Antibody variants against a carboxypeptidase regulatory-like domain

A histidine on a strand of the target, able both to stack and to hydrogen bond, sits where the antibody's heavy and light chains meet the site. The target is a carboxypeptidase regulatory-like domain-containing protein from unclassified Hydrogenophilales, possibly one domain of it, and the binder is an antibody Fv. All structures and effects described here are predictions from a structural model, unverified by experiment.

Target: MKLKNLAHWILVLGLSGPLLASAADSSEPVLQPVTENGITYISGGNGLEERQALDEVSGEYNLKLVFAEKGSGAYLADVKLSIMNMKGQKVLEAVSDGPWFYVKLAPGRYKITAEAAGQSQTQQARVGGGRLAQRHFYWSVE

Starting design: VH: EVQLVESGGGLVQPGGSLRLSCAASGFTLDDYSTHWVRQSPGKGLEWVARISPDGSSTRYADSVKGRFTISADTSKNTAYLQMNSLRAEDTAIYYCSRDASALAHALKYWGQGTLVTVSS VL: DIQMTQSPILLSASVGDRVTITCRASQDIDDHLAWYQQRTNGSPRLLIYSINVLQSGVPSRFSGSRSGTDFTLTISSLQPEDEADYYCQQGDELPFTFGAGTKVEIK

Structure prediction before any mutation:
């Protein structure tokens, strides 16, 4: 049920305007991809700015996962993920940084297990058909 | 509670113009895109236009492109559909609605609609 | 554009009957499938999103399912208040497209 805020950038708001501190970090990308064992993923979407940034890079990925509260559609973050191929081999374990999770996988069928609020859900997706595959996961949250 | 209220419909001659408004009230979740969807006898439900939550992206159905303009005033929580060069086939009830990626782009909120009649 | 082919156009059934409505998408739409109810003189009302997730306040007699690109709305025990038009909608890409609708009437 927790909604993430975009409070980080508010502190840049001109409080220190004349202080000639380095501003080198203000133009860095909001989100950073991760590569593990040849698999690249990126997660975020805690606010509109992050979701727009993810939209701009979505073409680099072939699977999108979205995590939300059932009914309300309120976004959920910090979702534990496990992705397995059909041979039962785990190809990725990660924790989402936000409600959106993009990953680039070798073409094939996968089982995606997502855990939030102590509850696990599993879905299958076929990846690599030339389109971004998308799956939504919903939990009842108190 | 979120409510959407359309206004601005009416009777207009072919070639005329109308501006529809969609006022939202209540507490809403961010990340809803605003859509106009119309419904006519025989054609059913037809998507017309979309504007992104921050107003930066617009999309139109081919049947209205170049004639209709969707816009928003986020300070008033209101969206608009400027309809120019109206034709008889634009006669319909016009709904505003909102979708979110969190809901797999389902249209969760709908107004009550405003009737547009284009007739000589 | 993605075509949504909905059947039947008209369904006449008795209270307590199990009814099914089908939509076929012309291509893969992932889980971007919603169902709407529209009563006479009313606006569309979201019933189900993401194939099979009931919107808040929708009775549990409504359910959704999928087989490939075929999607089904089921009412397990039809009630008088379920008399309405029903529409499927794909949200995978713009233009969003709707089925032609199914009128459900109580006989």
């Amino acid at each position: 049920m927790k909604l993430k805020n975009l409070a980080h950038w508010i502190l840049v708001l001109g409080l220190s305007g004349p202080l000639l501190a380095s501003a080198a970090d203000s133009s860095e990308p909001v989100l950073q991809p991760v590569t593990e064992n040849g698999i690249t993923y990126i997660s975020g979407g805690n606010g509109l700015e992050e979701r727009q940034a993810l939209d701009e890079v979505s073409g680099e990925y072939n699977l999108k996962l979205v995590f939300a509260e059932k009914g309300s559609g309120a976004y959920l973050a910090d979702v534990k993920l496990s992705i397995m191929n059909m041979k039962g081999q785990k190809v990725l374990e990660a924790v989402s940084d936000g409600p959106w999770f993009y990953v680039k996988l070798a073409p094939g069928r996968y089982k995606i297990t997502a855990e939030a609020a102590g509850q696990s859900q599993t879905q299958q997706a076929r990846v690599g058909g030339g389109r971004l595959a998308q799956r939504h996961f919903y939990w009842s949250v108190e | 509670e979120v409510q959407l209220v359309e206004s601005g419909g009416g009777l207009v001659q072919p070639g005329g113009s109308l501006r529809l408004s969609c006022a939202a009230s209540g507490f809403t979740l961010d990340d809803y895109s605003t859509h106009w969807v119309r419904q006519s006898p025989g054609k059913g439900l037809e998507w017309v236009a979309r504007i992104s939550p921050d107003g930066s992206s617009t999309r139109y159905a081919d049947s209205v492109k170049g004639r209709f303009t969707i816009s928003a005033d986020t300070s008033k929580n209101t969206a608009y559909l400027q309809m120019n060069s109206l034709r008889a086939e634009d006669t319909a009830i016009y709904y505003c609605s909102r979708d979110a990626s969190a809901l797999a782009h389902a249209l969760k909120y709908w107004g009550q609609g405003t009737l547009v009649t284009v007739s000589s | 554009d993605i075509q949504m082919t909905q059947s039947p156009i008209l369904l006449s059934a008795s209270v307590g009957d199990r009814v099914t409505i089908t939509c076929r998408a012309s291509q893969d739409i992932d889980d971007h499938l919603a169902w709407y109810q529209q009563r006479t003189n009313g606006s569309p009302r979201l019933l189900i999103y993401s194939i099979n997730v009931l919107q808040s306040g929708v009775p549990s007699r409504f359910s959704g399912s999928r087989s490939g690109t075929d999607f089904t709305l089921t009412i397990s025990s039809l009630q008088p208040e379920d008399e309405a038009d029903y529409y499927c909608q794909q949200g995978d890409e713009l233009p969003f497209t709707f089925g032609a609708g199914t009128k459900v009437e109580i006989k």

Numbering runs sequentially along each chain rather than by an antibody scheme, and residues without a chain label belong to the target. At the start, heavy-chain CDR-H3 lies against G73, Y75, W100 and the central histidine, H136, while CDR-H1 and CDR-H2 meet helical residues L48, R51 and Q52. Light-chain CDR-L1 follows the stretch from R131 to H136, and CDR-L2 covers Y138.

Heavy-chain S101D is predicted to improve binding. The CDR-H3 serine rests on W100 and hydrogen bonds to H136 through its backbone. Aspartate keeps both contacts and adds a salt bridge to K64. The gain may come from the charge or simply from a larger polar side chain fitting this spot. This mutant becomes the running best.

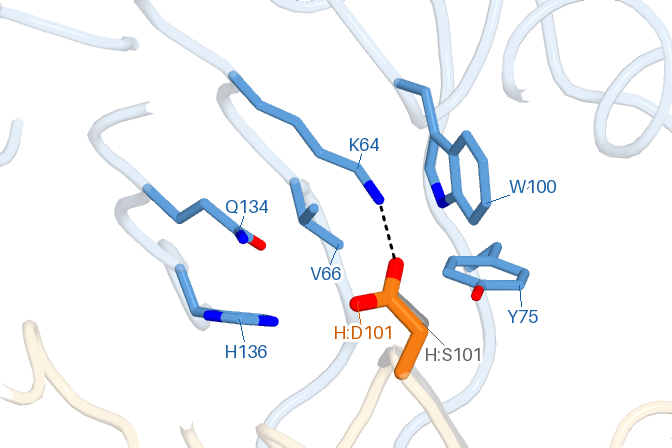
Heavy-chain S101D near K64, W100 and H136, with the old side chain gray, the new one orange and target residues blue. Throughout, dashed lines are the polar contacts of just the one model drawn; the text counts only contacts that most of the models share.

With heavy-chain D54N + light-chain D28F, predicted binding deteriorates sharply against the running best. Heavy-chain D54 in CDR-H2 had hydrogen bonded to Q52, and light-chain D28 in CDR-L1 had paired with R131. The mutant has no reliable pose, so its contacts are unknown. Phenylalanine cannot form a salt bridge, which is a plausible cost, but the two changes cannot be separated.

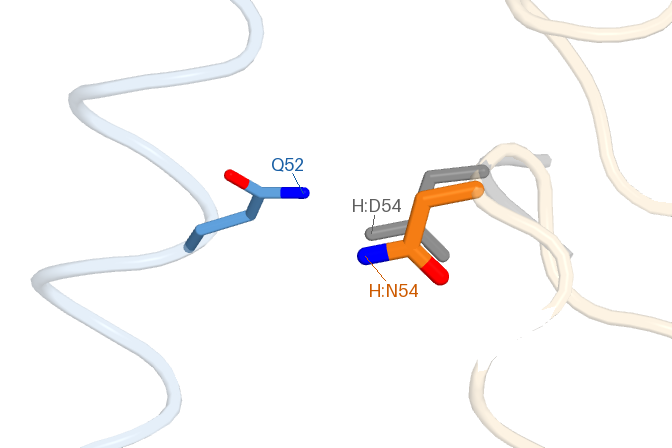
Heavy-chain D54N beside Q52, with the mutant laid onto the earlier pose.

The heavy-chain Y32Q + D101E mutant is predicted to be beneficial. Glutamate preserves the aspartate's contacts with K64, W100 and H136, and position 32 in CDR-H1 makes no lasting contact as either residue. Nearby, heavy-chain D30 gains hydrogen bonds to L48 and R51, and heavy-chain D31 gains one to Y75. CDR-H1 may therefore sit more closely, although either change could be responsible. Both are carried into the new running best.

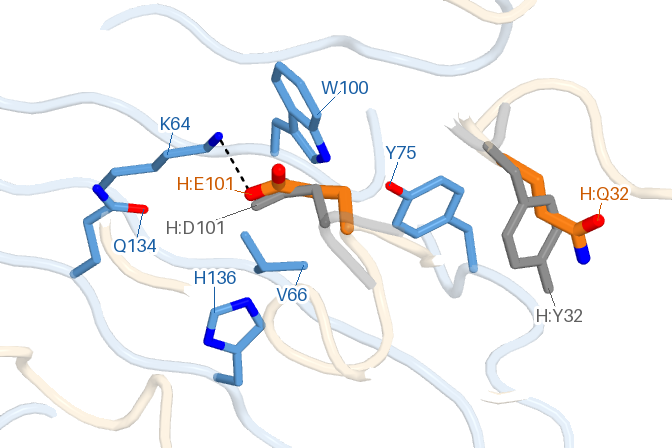
Heavy-chain Y32Q + D101E, shown with K64, Y75, W100 and H136.

The modelled consequence of heavy-chain A102P + light-chain S50N is weakened binding. Proline, like alanine, lies against G73 and Y75 and keeps a backbone hydrogen bond to Y138, while asparagine takes over the serine's contact with Y138. Elsewhere, heavy-chain D31 pairs with R51, but heavy-chain D30, D54 and K108 each lose a contact, with R51, L48 and G71 respectively. This suggests a small shift of the interface, which the unchanged local contacts do not explain.

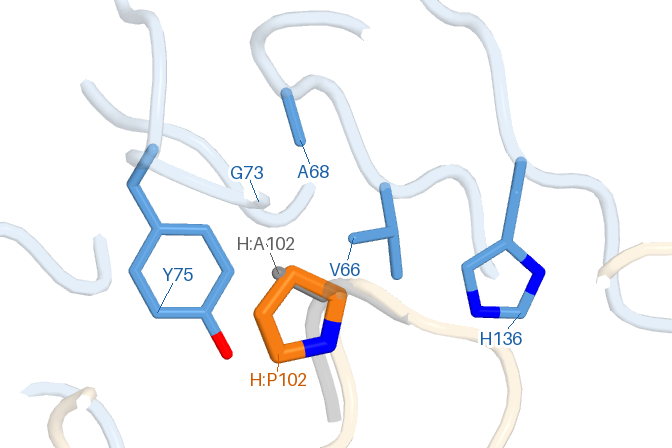
Heavy-chain A102P among V66, A68, G73, Y75 and H136.

Heavy-chain E101A + L103H is expected to impair binding severely. Alanine gives up the contacts with K64, W100 and H136, making only a backbone hydrogen bond to Y75. Histidine leaves the leucine's place on G73 and merely grazes H136 and Y138. CDR-H3 appears to lose its seat when a long polar side chain and a hydrophobic one are replaced together.

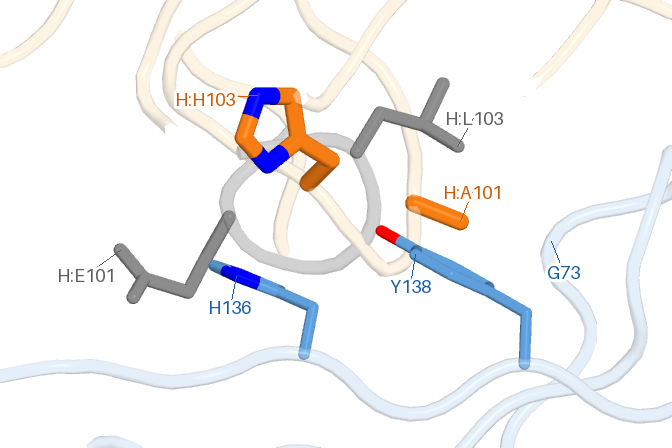
Heavy-chain E101A + L103H with G73, H136 and Y138, the earlier binder laid onto the new pose.

With light-chain D30P + S50D, computed binding falls far below the running best. Light-chain D30 had formed salt bridges to R131 and R135 and lain against A133 and Q134, whereas proline holds no contact. Light-chain D28 also loses R131, and light-chain D31 no longer presses on H136. The aspartate at position 50 still touches Y138. Loss of charge pairing along the basic stretch is a likely cause, though neither change is tested alone.

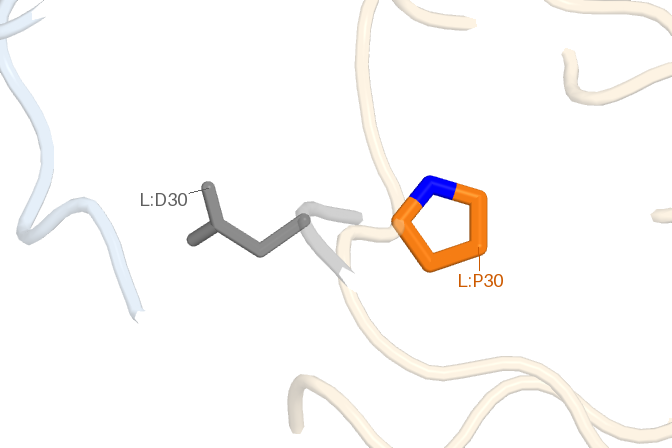
Light-chain D30P, the earlier binder laid onto the new pose, with no target residue near enough to draw.

The heavy-chain S56R + light-chain S50L mutant is predicted to be strongly detrimental. The heavy-chain serine had only brushed Q52, while the light-chain serine had sat against Y138. Both replacements add bulk, and the model finds no dependable arrangement of the complex. Crowding at Y138 or a positive charge near the helix bearing R51 could each contribute.

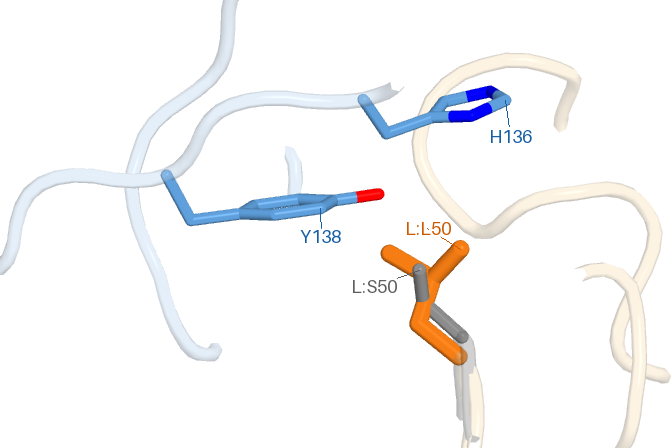
Light-chain S50L beside H136 and Y138.

The expected consequence of heavy-chain D54T is preserved binding. Threonine keeps the contact with L48 but drops the hydrogen bond to Q52. Heavy-chain D30 loses its hydrogen bonds to L48 and R51, and heavy-chain L29 settles against G73. Neither the charge at position 54 nor the bond to Q52 seems essential. The running best keeps its aspartate.

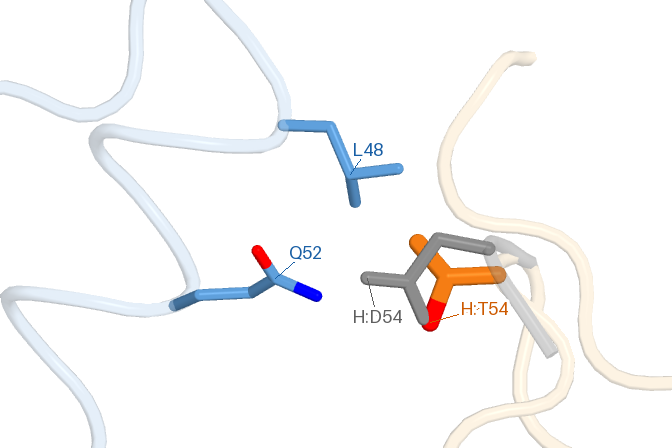
Heavy-chain D54T next to L48 and Q52.

Heavy-chain A104R + K108E is predicted to impair binding greatly. In CDR-H3, the alanine had fitted against H136 and the lysine had donated a hydrogen bond to the backbone of G71. No trustworthy pose remains. Arginine may be too large and too positive for a place near H136 and R135, and glutamate cannot donate the lysine's bond, so either change could be at fault.

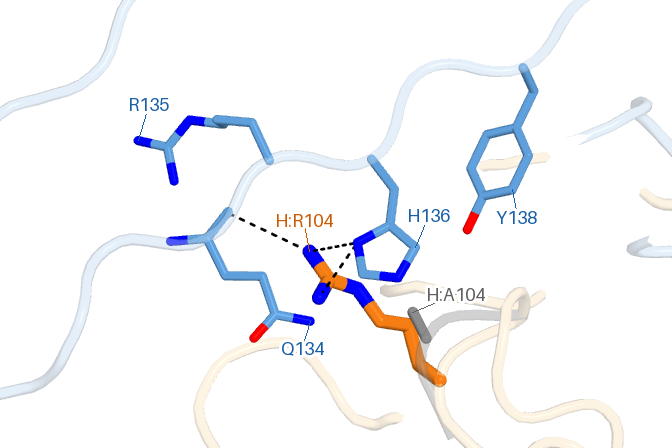
Heavy-chain A104R with Q134, R135, H136 and Y138.

With heavy-chain L29M + D30E, predicted binding holds steady. The leucine had made only glancing contact with G73, but the aspartate had bonded to both L48 and R51. Neither replacement keeps a lasting contact, and a few other heavy-chain contacts lapse. Heavy-chain D31, however, takes up a salt bridge with R51, so the neighboring acid may compensate. The changes are not kept.

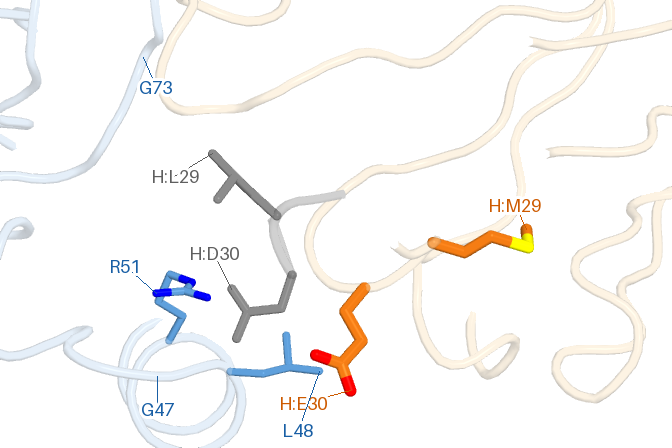
Heavy-chain L29M + D30E near G47, L48, R51 and G73.

The light-chain S50W mutant is predicted to be highly detrimental. Where serine had nestled against Y138, tryptophan leaves the complex without a credible pose. This change stands alone, so the loss belongs to position 50. The space beside Y138 probably cannot hold a large ring, a reading consistent with the poor results of the paired mutants carrying asparagine, aspartate or leucine here.

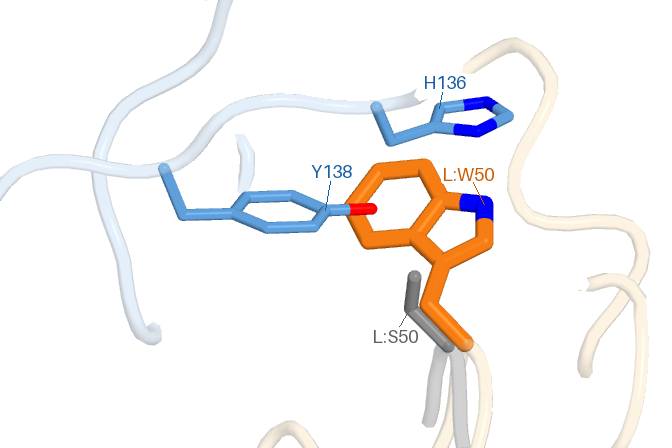
Light-chain S50W beside H136 and Y138, with the mutant laid onto the earlier pose.

The computed consequence of heavy-chain E101N is essentially unchanged binding. Asparagine loses the salt bridge to K64 yet retains the contact with W100 and the backbone bond to H136. The charge thus appears dispensable, and a polar side chain large enough to sit well on W100 may be what matters. Glutamate stays in the running best.

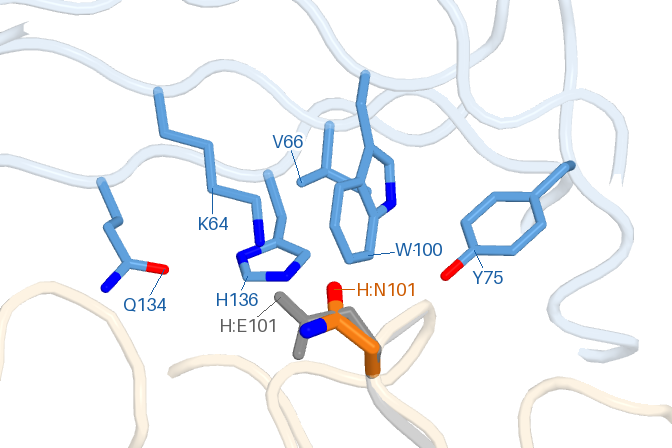
Heavy-chain E101N near K64, W100 and H136.

Light-chain D28E + D31P is expected to impair binding by a wide margin. Light-chain D28 had paired with R131, and light-chain D31 had lain against R135 and H136, hydrogen bonding to both the backbone and side chain of H136. The mutant cannot be placed with confidence. Glutamate conserves the charge, whereas proline removes the bonding side chain and constrains the loop, making it the likelier but unproven cause.

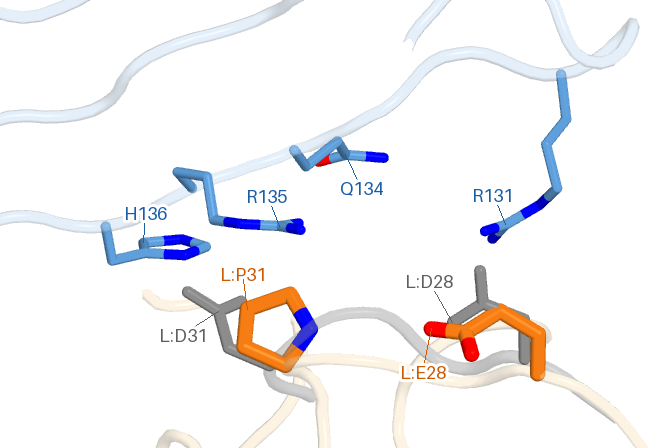
Light-chain D28E + D31P with R131, Q134, R135 and H136, the mutant laid onto the earlier pose.

With heavy-chain E101Q + A102P, modelled binding deteriorates. Glutamine loses K64, keeps its hold on W100 and H136, and adds a contact with V66 and another hydrogen bond to H136. Proline again preserves the alanine's contacts, while heavy-chain D30 and D54 lose contacts with the helix. Since asparagine is tolerated at position 101 and both mutants containing heavy-chain A102P fare worse, suspicion falls on the proline, although it is never tested alone.

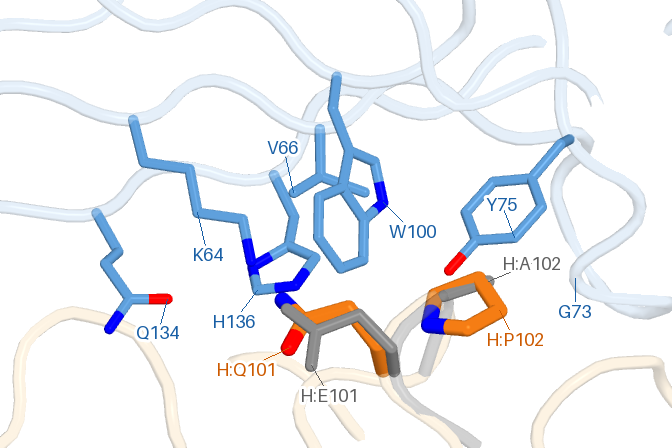
Heavy-chain E101Q + A102P among V66, G73, Y75, W100 and H136.

The best design overall carries heavy-chain Y32Q + S101E relative to the start. It is predicted to bind far better than the starting design, and its interface is modelled with confidence.

Final design: VH: EVQLVESGGGLVQPGGSLRLSCAASGFTLDDQSTHWVRQSPGKGLEWVARISPDGSSTRYADSVKGRFTISADTSKNTAYLQMNSLRAEDTAIYYCSRDAEALAHALKYWGQGTLVTVSS VL: DIQMTQSPILLSASVGDRVTITCRASQDIDDHLAWYQQRTNGSPRLLIYSINVLQSGVPSRFSGSRSGTDFTLTISSLQPEDEADYYCQQGDELPFTFGAGTKVEIK

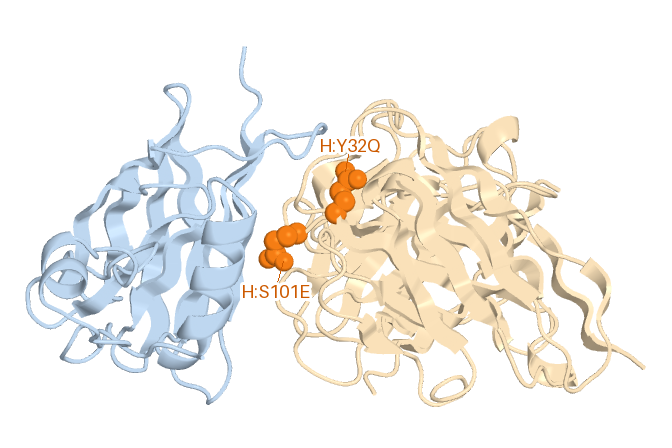
The final complex, target pale blue and binder pale orange, with side chains that differ from the start as orange spheres.

The predictions favor a binder that surrounds H136 and Y138 with closely fitting residues and offers acids to the basic stretch beside them. Heavy-chain position 101 suits a polar residue larger than serine against W100, with glutamate or asparagine about equal and the K64 salt bridge optional. Light-chain position 50 is best left small. Evidence from paired changes supports keeping light-chain D28 and D30 at the arginines and light-chain D31 at H136, along with heavy-chain A102, L103, A104 and K108 on the surface formed by G71, G73, Y75 and H136. The edge at L48, R51 and Q52 is more forgiving, accepting threonine at heavy-chain 54 or a different acid paired with R51. The predictions argue against bulk beside Y138 and, less certainly, against proline at heavy-chain 102 or light-chain 30 and 31, arginine near H136, and removal of the CDR-L1 acids.